# Substitutions in a minibinder against a ParB N-terminal domain-containing protein

The target was a ParB N-terminal domain-containing protein from Enterobacteriaceae.

Target sequence: MSDEQHIGNDKSRYLNAPKRTEVGHRSGLAGLKTAPRIKKLFTLHKGRRLEAEHVIVPAQRVEKETLVHPANPRNQEALTVYSVRDILKQIEERGVDTEGIAVKRDGVYLLIEGSRRRFCCIKAEKDLPLWVLPDELTEDDI

Starting binder: EPEYERLFDEIERRIPSASLDELIGMFIRAYRAWLRARDAGASPALLRRGRRLKQRLFRRALREARRRRQ

Folding the sequences together gives this model.
Amino acid sequence: MSDEQHIGNDKSRYLNAPKRTEVGHRSGLAGLKTAPRIKKLFTLHKGRRLEAEHVIVPAQRVEKETLVHPANPRNQEALTVYSVRDILKQIEERGVDTEGIAVKRDGVYLLIEGSRRRFCCIKAEKDLPLWVLPDELTEDDI
Amino acid sequence: EPEYERLFDEIERRIPSASLDELIGMFIRAYRAWLRARDAGASPALLRRGRRLKQRLFRRALREARRRRQ
């Protein structure tokens, strides 16, 4: 059985749709496996700003080091190879080109966004790039 | 296998009174234990138990998170 959980990616409400602010932004960061660490400023509702760090989780560690965040308010559909086939094909060919969003807790990355990409990275054996927010986000931030 | 059984027992005892924060931590612990048991070749019964516990924790945490937003 896949260890994927039902997660929908059809809305970007996890951070109350904050405007993304990026210094030195580069599309396709997934292709920069040895790139220097990059930081990104996220703006939450009420103007709270968080500085995320870019982390690339190597393919062989994705299953052990990432999980879908269980407090995500959206039920997510069962993930199968068929249900994500288009994204899986892209990832098999080029790797992941858009970072997921995670918080770090108890030694794992809990995904706020990117459950389909996680599933695909496990299946395709590809690295999973993430923007990792500071520890201890409140339930209101998720 | 007995260490996994004890861990699952402990987690199951705590679920009724666990806060959301505790549920998230218990979910991570159960997931890691399930992975280790699987990689060590644990019995199908133990793996089914761990998987069901992970699912229970996930659903409980999600329900609690939804309740707090209302």

All structures and binding outcomes described here are computational predictions, unsupported by any laboratory measurement.

## Y31H and R36D

In the starting binder, Y31 on helix 2 packed against target L67 and hydrogen-bonded to target R118 and the E63 backbone; R36 had no persistent contact. The mutant outperformed the start in silico and became the parent. H31 kept the L67 and E63 contacts but lost R118, D36 grazed target K64, and binder F58 gained contact with target V68. An acid may suit the neighbourhood of K64 better than arginine, although neither substitution was tested alone.

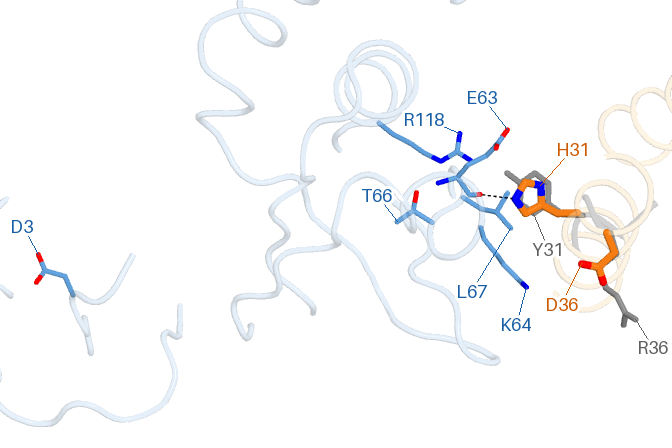
Y31H and R36D near target E63, K64, L67 and R118, with old side chains gray, new ones orange and target residues blue. Here and below, any dashes link polar atoms that lie close in one sampled model; the text follows the consensus of the predictions, so the two can differ.

## L20F, H31D and R38L

The parent's L20 rested against target E139, H31 engaged target E63 and L67, and R38 formed a salt bridge with E63. These substitutions were predicted to impair binding severely, and no reliable pose emerged. Removing the salt bridge while placing an acid near E63 may have turned attraction into repulsion.

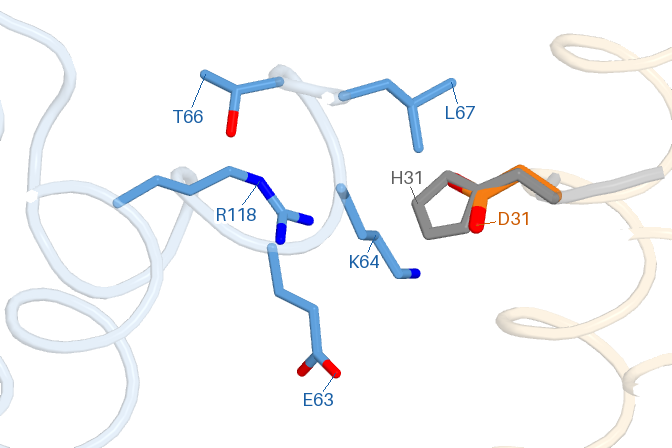
H31D beside target E63, K64, L67 and R118.

## I28V, H31Y and L62Q

Binder I28 lay against target R105, D106, V108 and L110, H31 against E63 and L67, and L62, on helix 3, shared a backbone hydrogen bond with target P70. The mutant matched the parent in silico and was not retained. V28 touched only V108, Y31 recovered the bond to R118, and Q62 added hydrogen bonds to the target backbone at P70, N72 and N75. Polar gains may have offset lost packing.

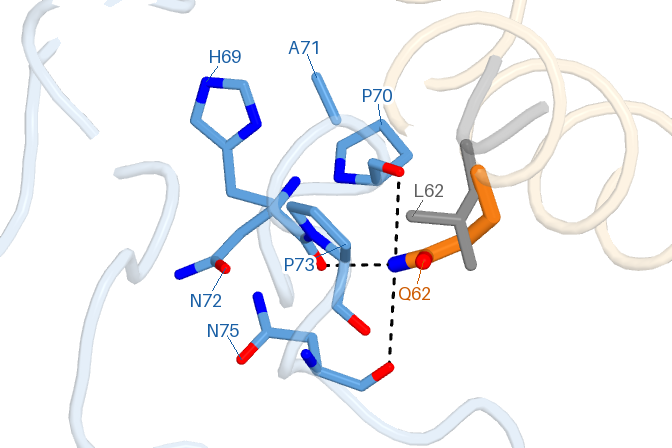
L62Q beside target P70, N72, P73 and N75.

## A61S and R66Q

Binder A61 sat against target P70, while R66 only brushed target P73 and Q76. Predicted binding was essentially unchanged, and the parent stayed. S61 still met P70 and Q66 had no lasting contact, suggesting that serine fitted and the arginine had contributed little.

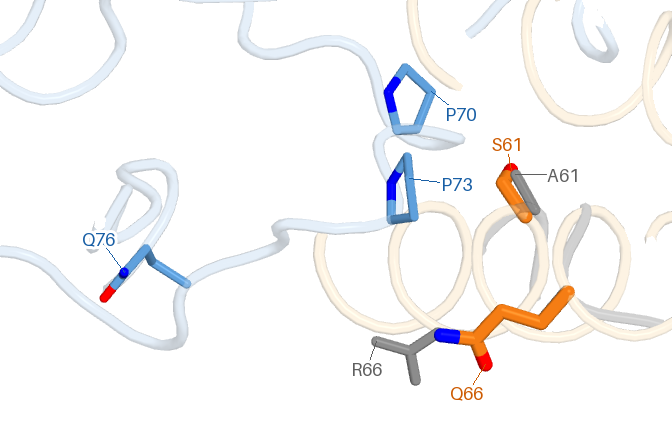
A61S and R66Q near target P70, P73 and Q76.

## I28N and A65Y

This mutant altered binder I28, which covered the target patch around V108 and L110, and A65, which touched target A71. It underperformed the parent by a wide margin in silico and could not be placed with confidence. A polar amide would suit that partly hydrophobic patch poorly, and tyrosine may have been too large beside A71.

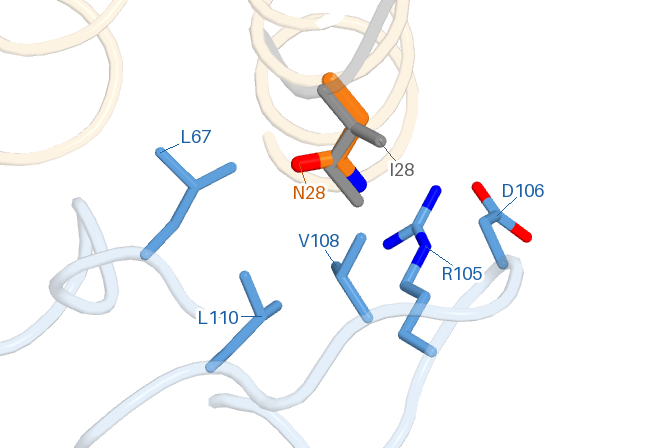
I28N, overlaid on the parent's pose, near target R105, D106, V108 and L110.

## L20A and R69I

Both original residues reached target E139: L20 packed against it, and R69 hydrogen-bonded to its backbone while also touching target P73. The mutant was predicted to bind more weakly and was discarded. A20 scarcely reached E139 and I69 made no stable contact, so the shorter side chains probably loosened this edge of the interface.

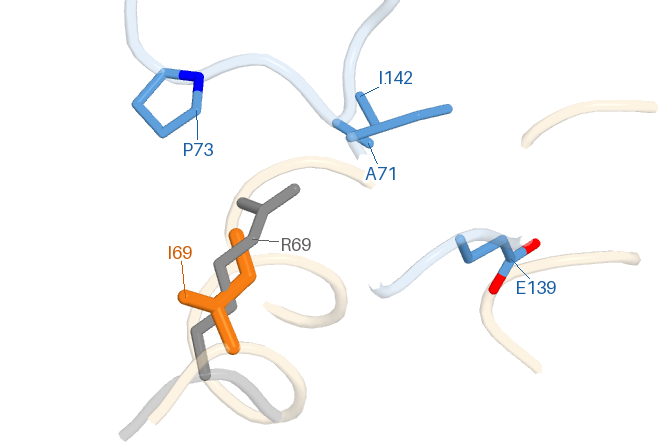
R69I near target A71, P73, E139 and I142.

## R38E, A61T and L62I

In the parent, R38 paired with target E63, while A61 and the L62 backbone engaged target P70. The substitutions were predicted to destabilize the complex greatly and were dropped. E38 lost the salt bridge, T61 touched target P70 and A71, and I62 met target Q76 instead of P70. Binder R32 also lost its hydrogen bond to the target D106 backbone. Charge reversal opposite E63 was a likely cause, though two β-branched residues may also have disturbed helix 3.

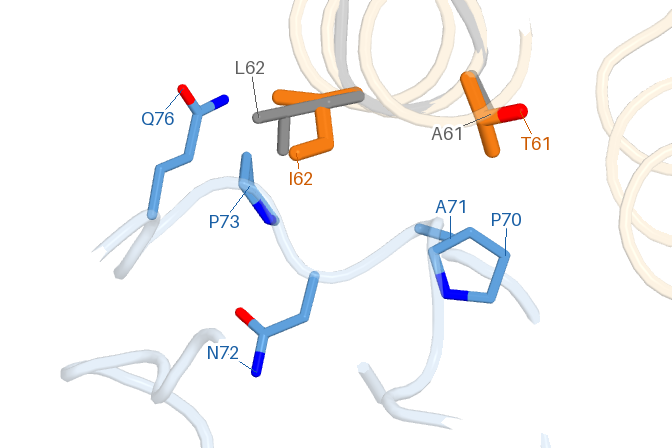
L62I and A61T near target P70, A71 and Q76, with the parent overlaid on the mutant's pose.

## H31F and L35A

Binder H31 hydrogen-bonded to the target E63 backbone, and L35 packed against target E63 and K64. The pair was predicted to weaken binding and was not kept. F31 contacted target E63, K64 and L67 but could not donate the hydrogen bond, and A35 reached only K64. A new salt bridge from binder D39 to K64 apparently did not make up for these losses.

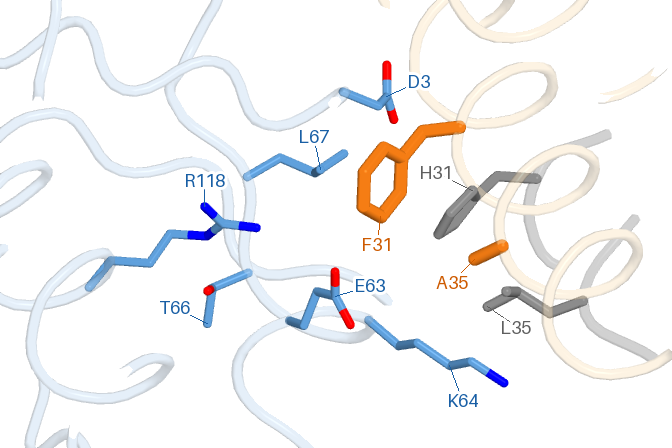
H31F and L35A near target E63, K64 and L67.

## G25T, F27L and F58N

Binder G25 lay just within reach of target R105 and D106, F27 packed against target L67 and P70, and F58 against target V68 and P70. This mutant was predicted to bind more tightly and became the new parent. T25 hydrogen-bonded to R105, L27 preserved its predecessor's contacts, and N58 packed against target N75, with a hydrogen bond involving the backbone. The added polar contacts plausibly explained the gain, but their separate contributions were unresolved.

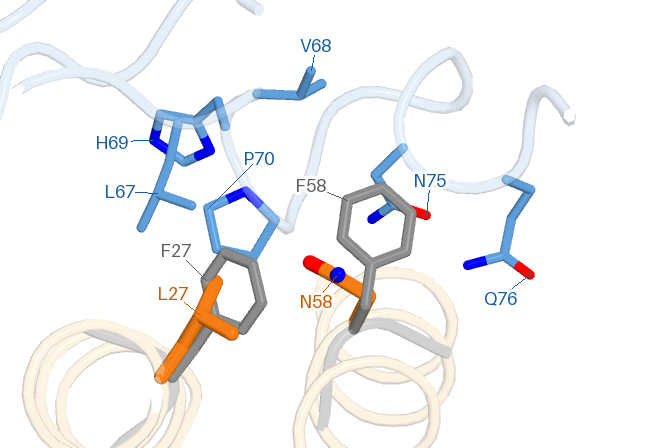
F58N and F27L near target L67, V68, P70 and N75.

## L20H, H31T and R38N

The new parent still used L20 against target E139, H31 against target E63 and L67, and R38 against E63. In silico, the mutant underperformed it drastically and was rejected. H20 gained a hydrogen bond to E139, and binder D39 paired with target K64, but T31 retained only L67 and N38 had no persistent partner. Losing both polar links to E63 probably outweighed the additions.

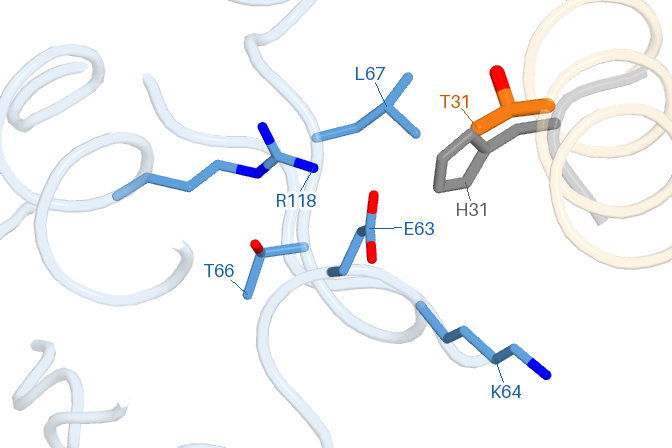
H31T beside target E63, K64 and L67.

## I24V, R32A and R59K

Binder I24 contacted target P70 and R105, R32 hydrogen-bonded to the target D106 backbone, and R59 skimmed target Q76. The mutant performed much like the parent in silico and did not replace it. V24 and K59 reproduced the earlier contacts, whereas A32 made none, suggesting that the bond to D106 was dispensable.

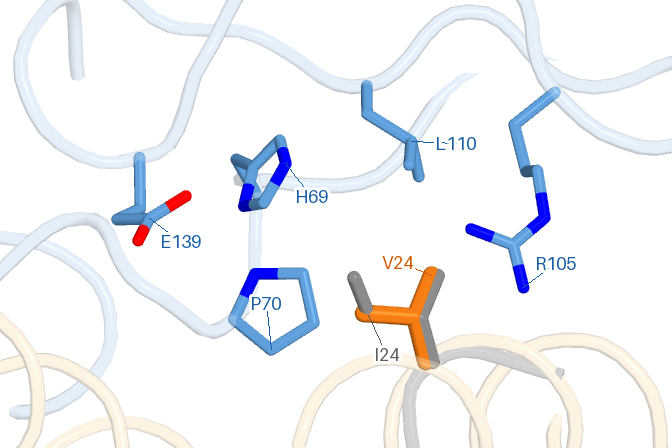
I24V near target P70, R105 and L110.

## I28M and A61L

The parent's I28 packed against target R105, D106 and V108, and A61 against target P70. The substitutions were predicted to weaken binding sharply and were abandoned. No dependable pose was available to explain this, but leucine may have crowded P70, or flexible methionine may have fitted less well than isoleucine.

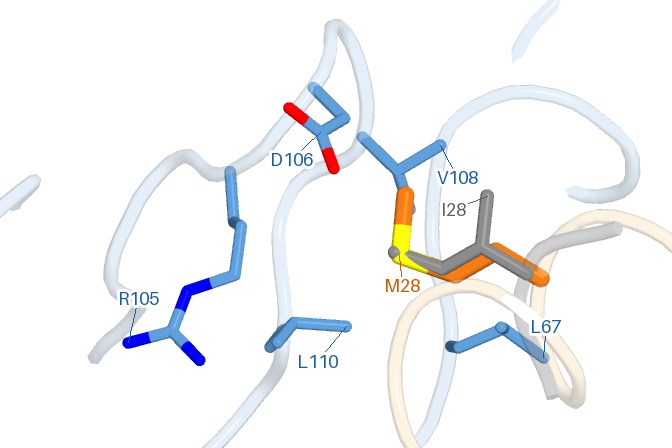
I28M near target R105, D106, V108 and L110.

## T25S, R59I and A61G

Binder T25 hydrogen-bonded to target R105, R59 lightly touched target Q76, and A61 rested on target P70. Predicted binding hardly moved, so the parent remained. S25 kept the hydrogen bond, I59 stayed peripheral, and G61 only grazed P70, which formed a backbone hydrogen bond with binder L62. A hydroxyl thus seemed sufficient at position 25.

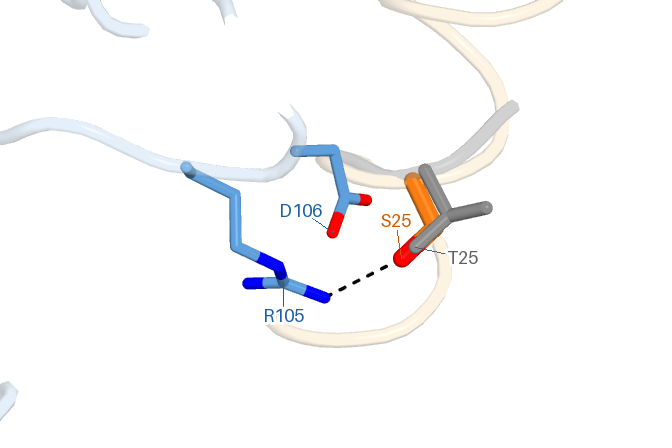
T25S beside target R105 and D106.

## L27A, N58S and L62R

Binder L27 touched target L67 and P70, N58 engaged target N75, and L62 lay against target A71 and P73. The mutant was on a par with the parent in silico and was not adopted. A27 lost L67, but S58 hydrogen-bonded to N75 and the P70 backbone, and R62 additionally reached target N72 and Q76. Neighbouring contacts also shifted, so gains and losses may have balanced.

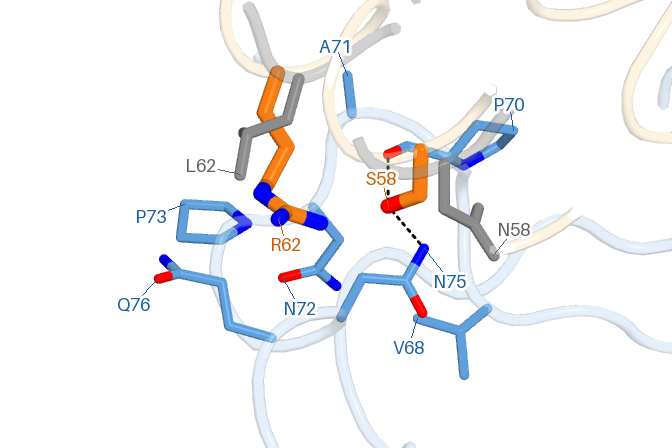
L62R and N58S near target P70, N72, P73, N75 and Q76.

## H31W and N58T

Both parental residues made hydrogen bonds, H31 with target E63 and N58 with target N75. Replacing them was predicted to impair binding, and the parent was kept. W31 spread over target K64, T66, L67 and V108, binder I28 lost V108, and T58 merely packed against N75. Although binder D39 paired with K64, both hydrogen bonds were gone, and the indole may have displaced I28.

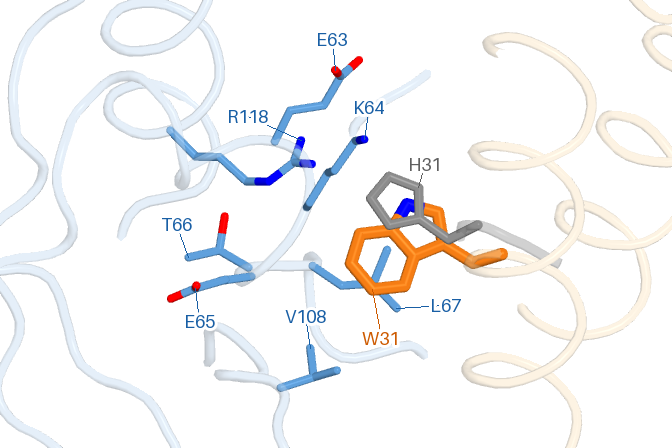
H31W near target K64, T66, L67 and V108.

## D36E and N58F

Binder D36 made glancing contact with target K64, while N58 hydrogen-bonded to target N75. The mutant was predicted to bind more weakly and was set aside. E36 had no steady partner, and F58 packed against target V68, P70 and N75 without the hydrogen bond. Binder L27 lost target L67, though R69 gained a bond to the target I142 backbone. The result was consistent with a preference for a small polar residue at position 58, without isolating it.

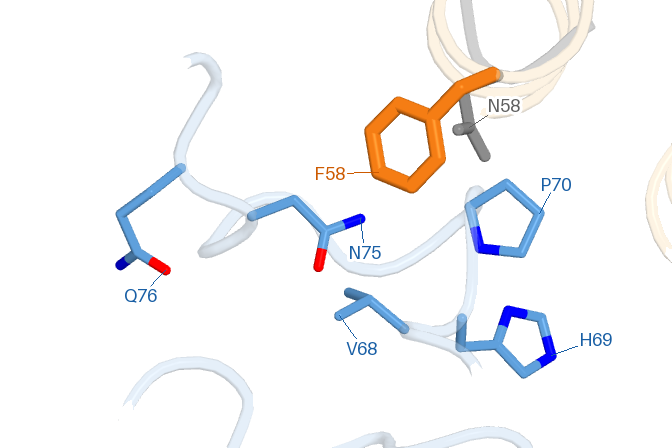
N58F near target V68, P70 and N75.

## The best design and what the target favors

The best design carried G25T, F27L, Y31H, R36D and F58N. It greatly outperformed the starting binder in silico, and its interface was modelled with confidence.

Final binder: EPEYERLFDEIERRIPSASLDELITMLIRAHRAWLDARDAGASPALLRRGRRLKQRLNRRALREARRRRQ

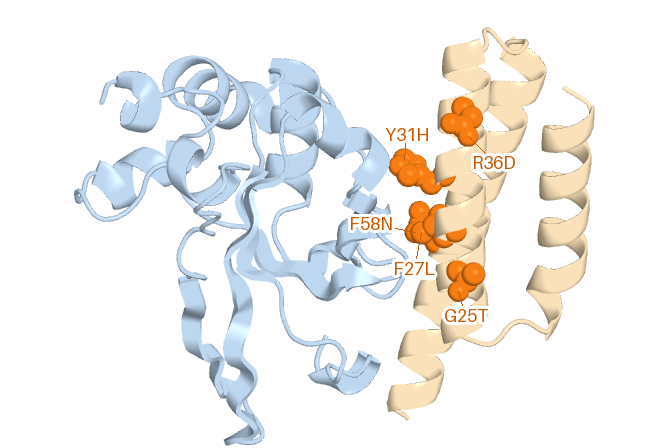
The final complex, with the target pale blue, the binder pale orange and the substituted side chains as orange spheres.

Because substitutions were always combined, preferences at individual positions remain inferences. Around target E63, the predictions favored arginine at binder position 38, leucine at 35, and histidine or tyrosine at 31, both of which bonded to the E63 backbone while packing against L67. Near target R105 and V108, they favored branched aliphatic residues at 24 and 28 and a hydroxyl at 25; the D21 salt bridge to R105 was present but never tested.

Along the target stretch from P70 to N75, the predictions favored alanine, serine or glycine at binder position 61 and asparagine or serine at 58, while position 62 accepted leucine, glutamine or arginine. Keeping L20 against target E139 also appeared preferable, whereas positions 32, 59 and 66 tolerated change. The changes to avoid, on these predictions, were removing the positive charge at 38, losing the hydrogen bond at 31 or 58, placing asparagine or methionine at 28, and adding bulk at 61 or 65.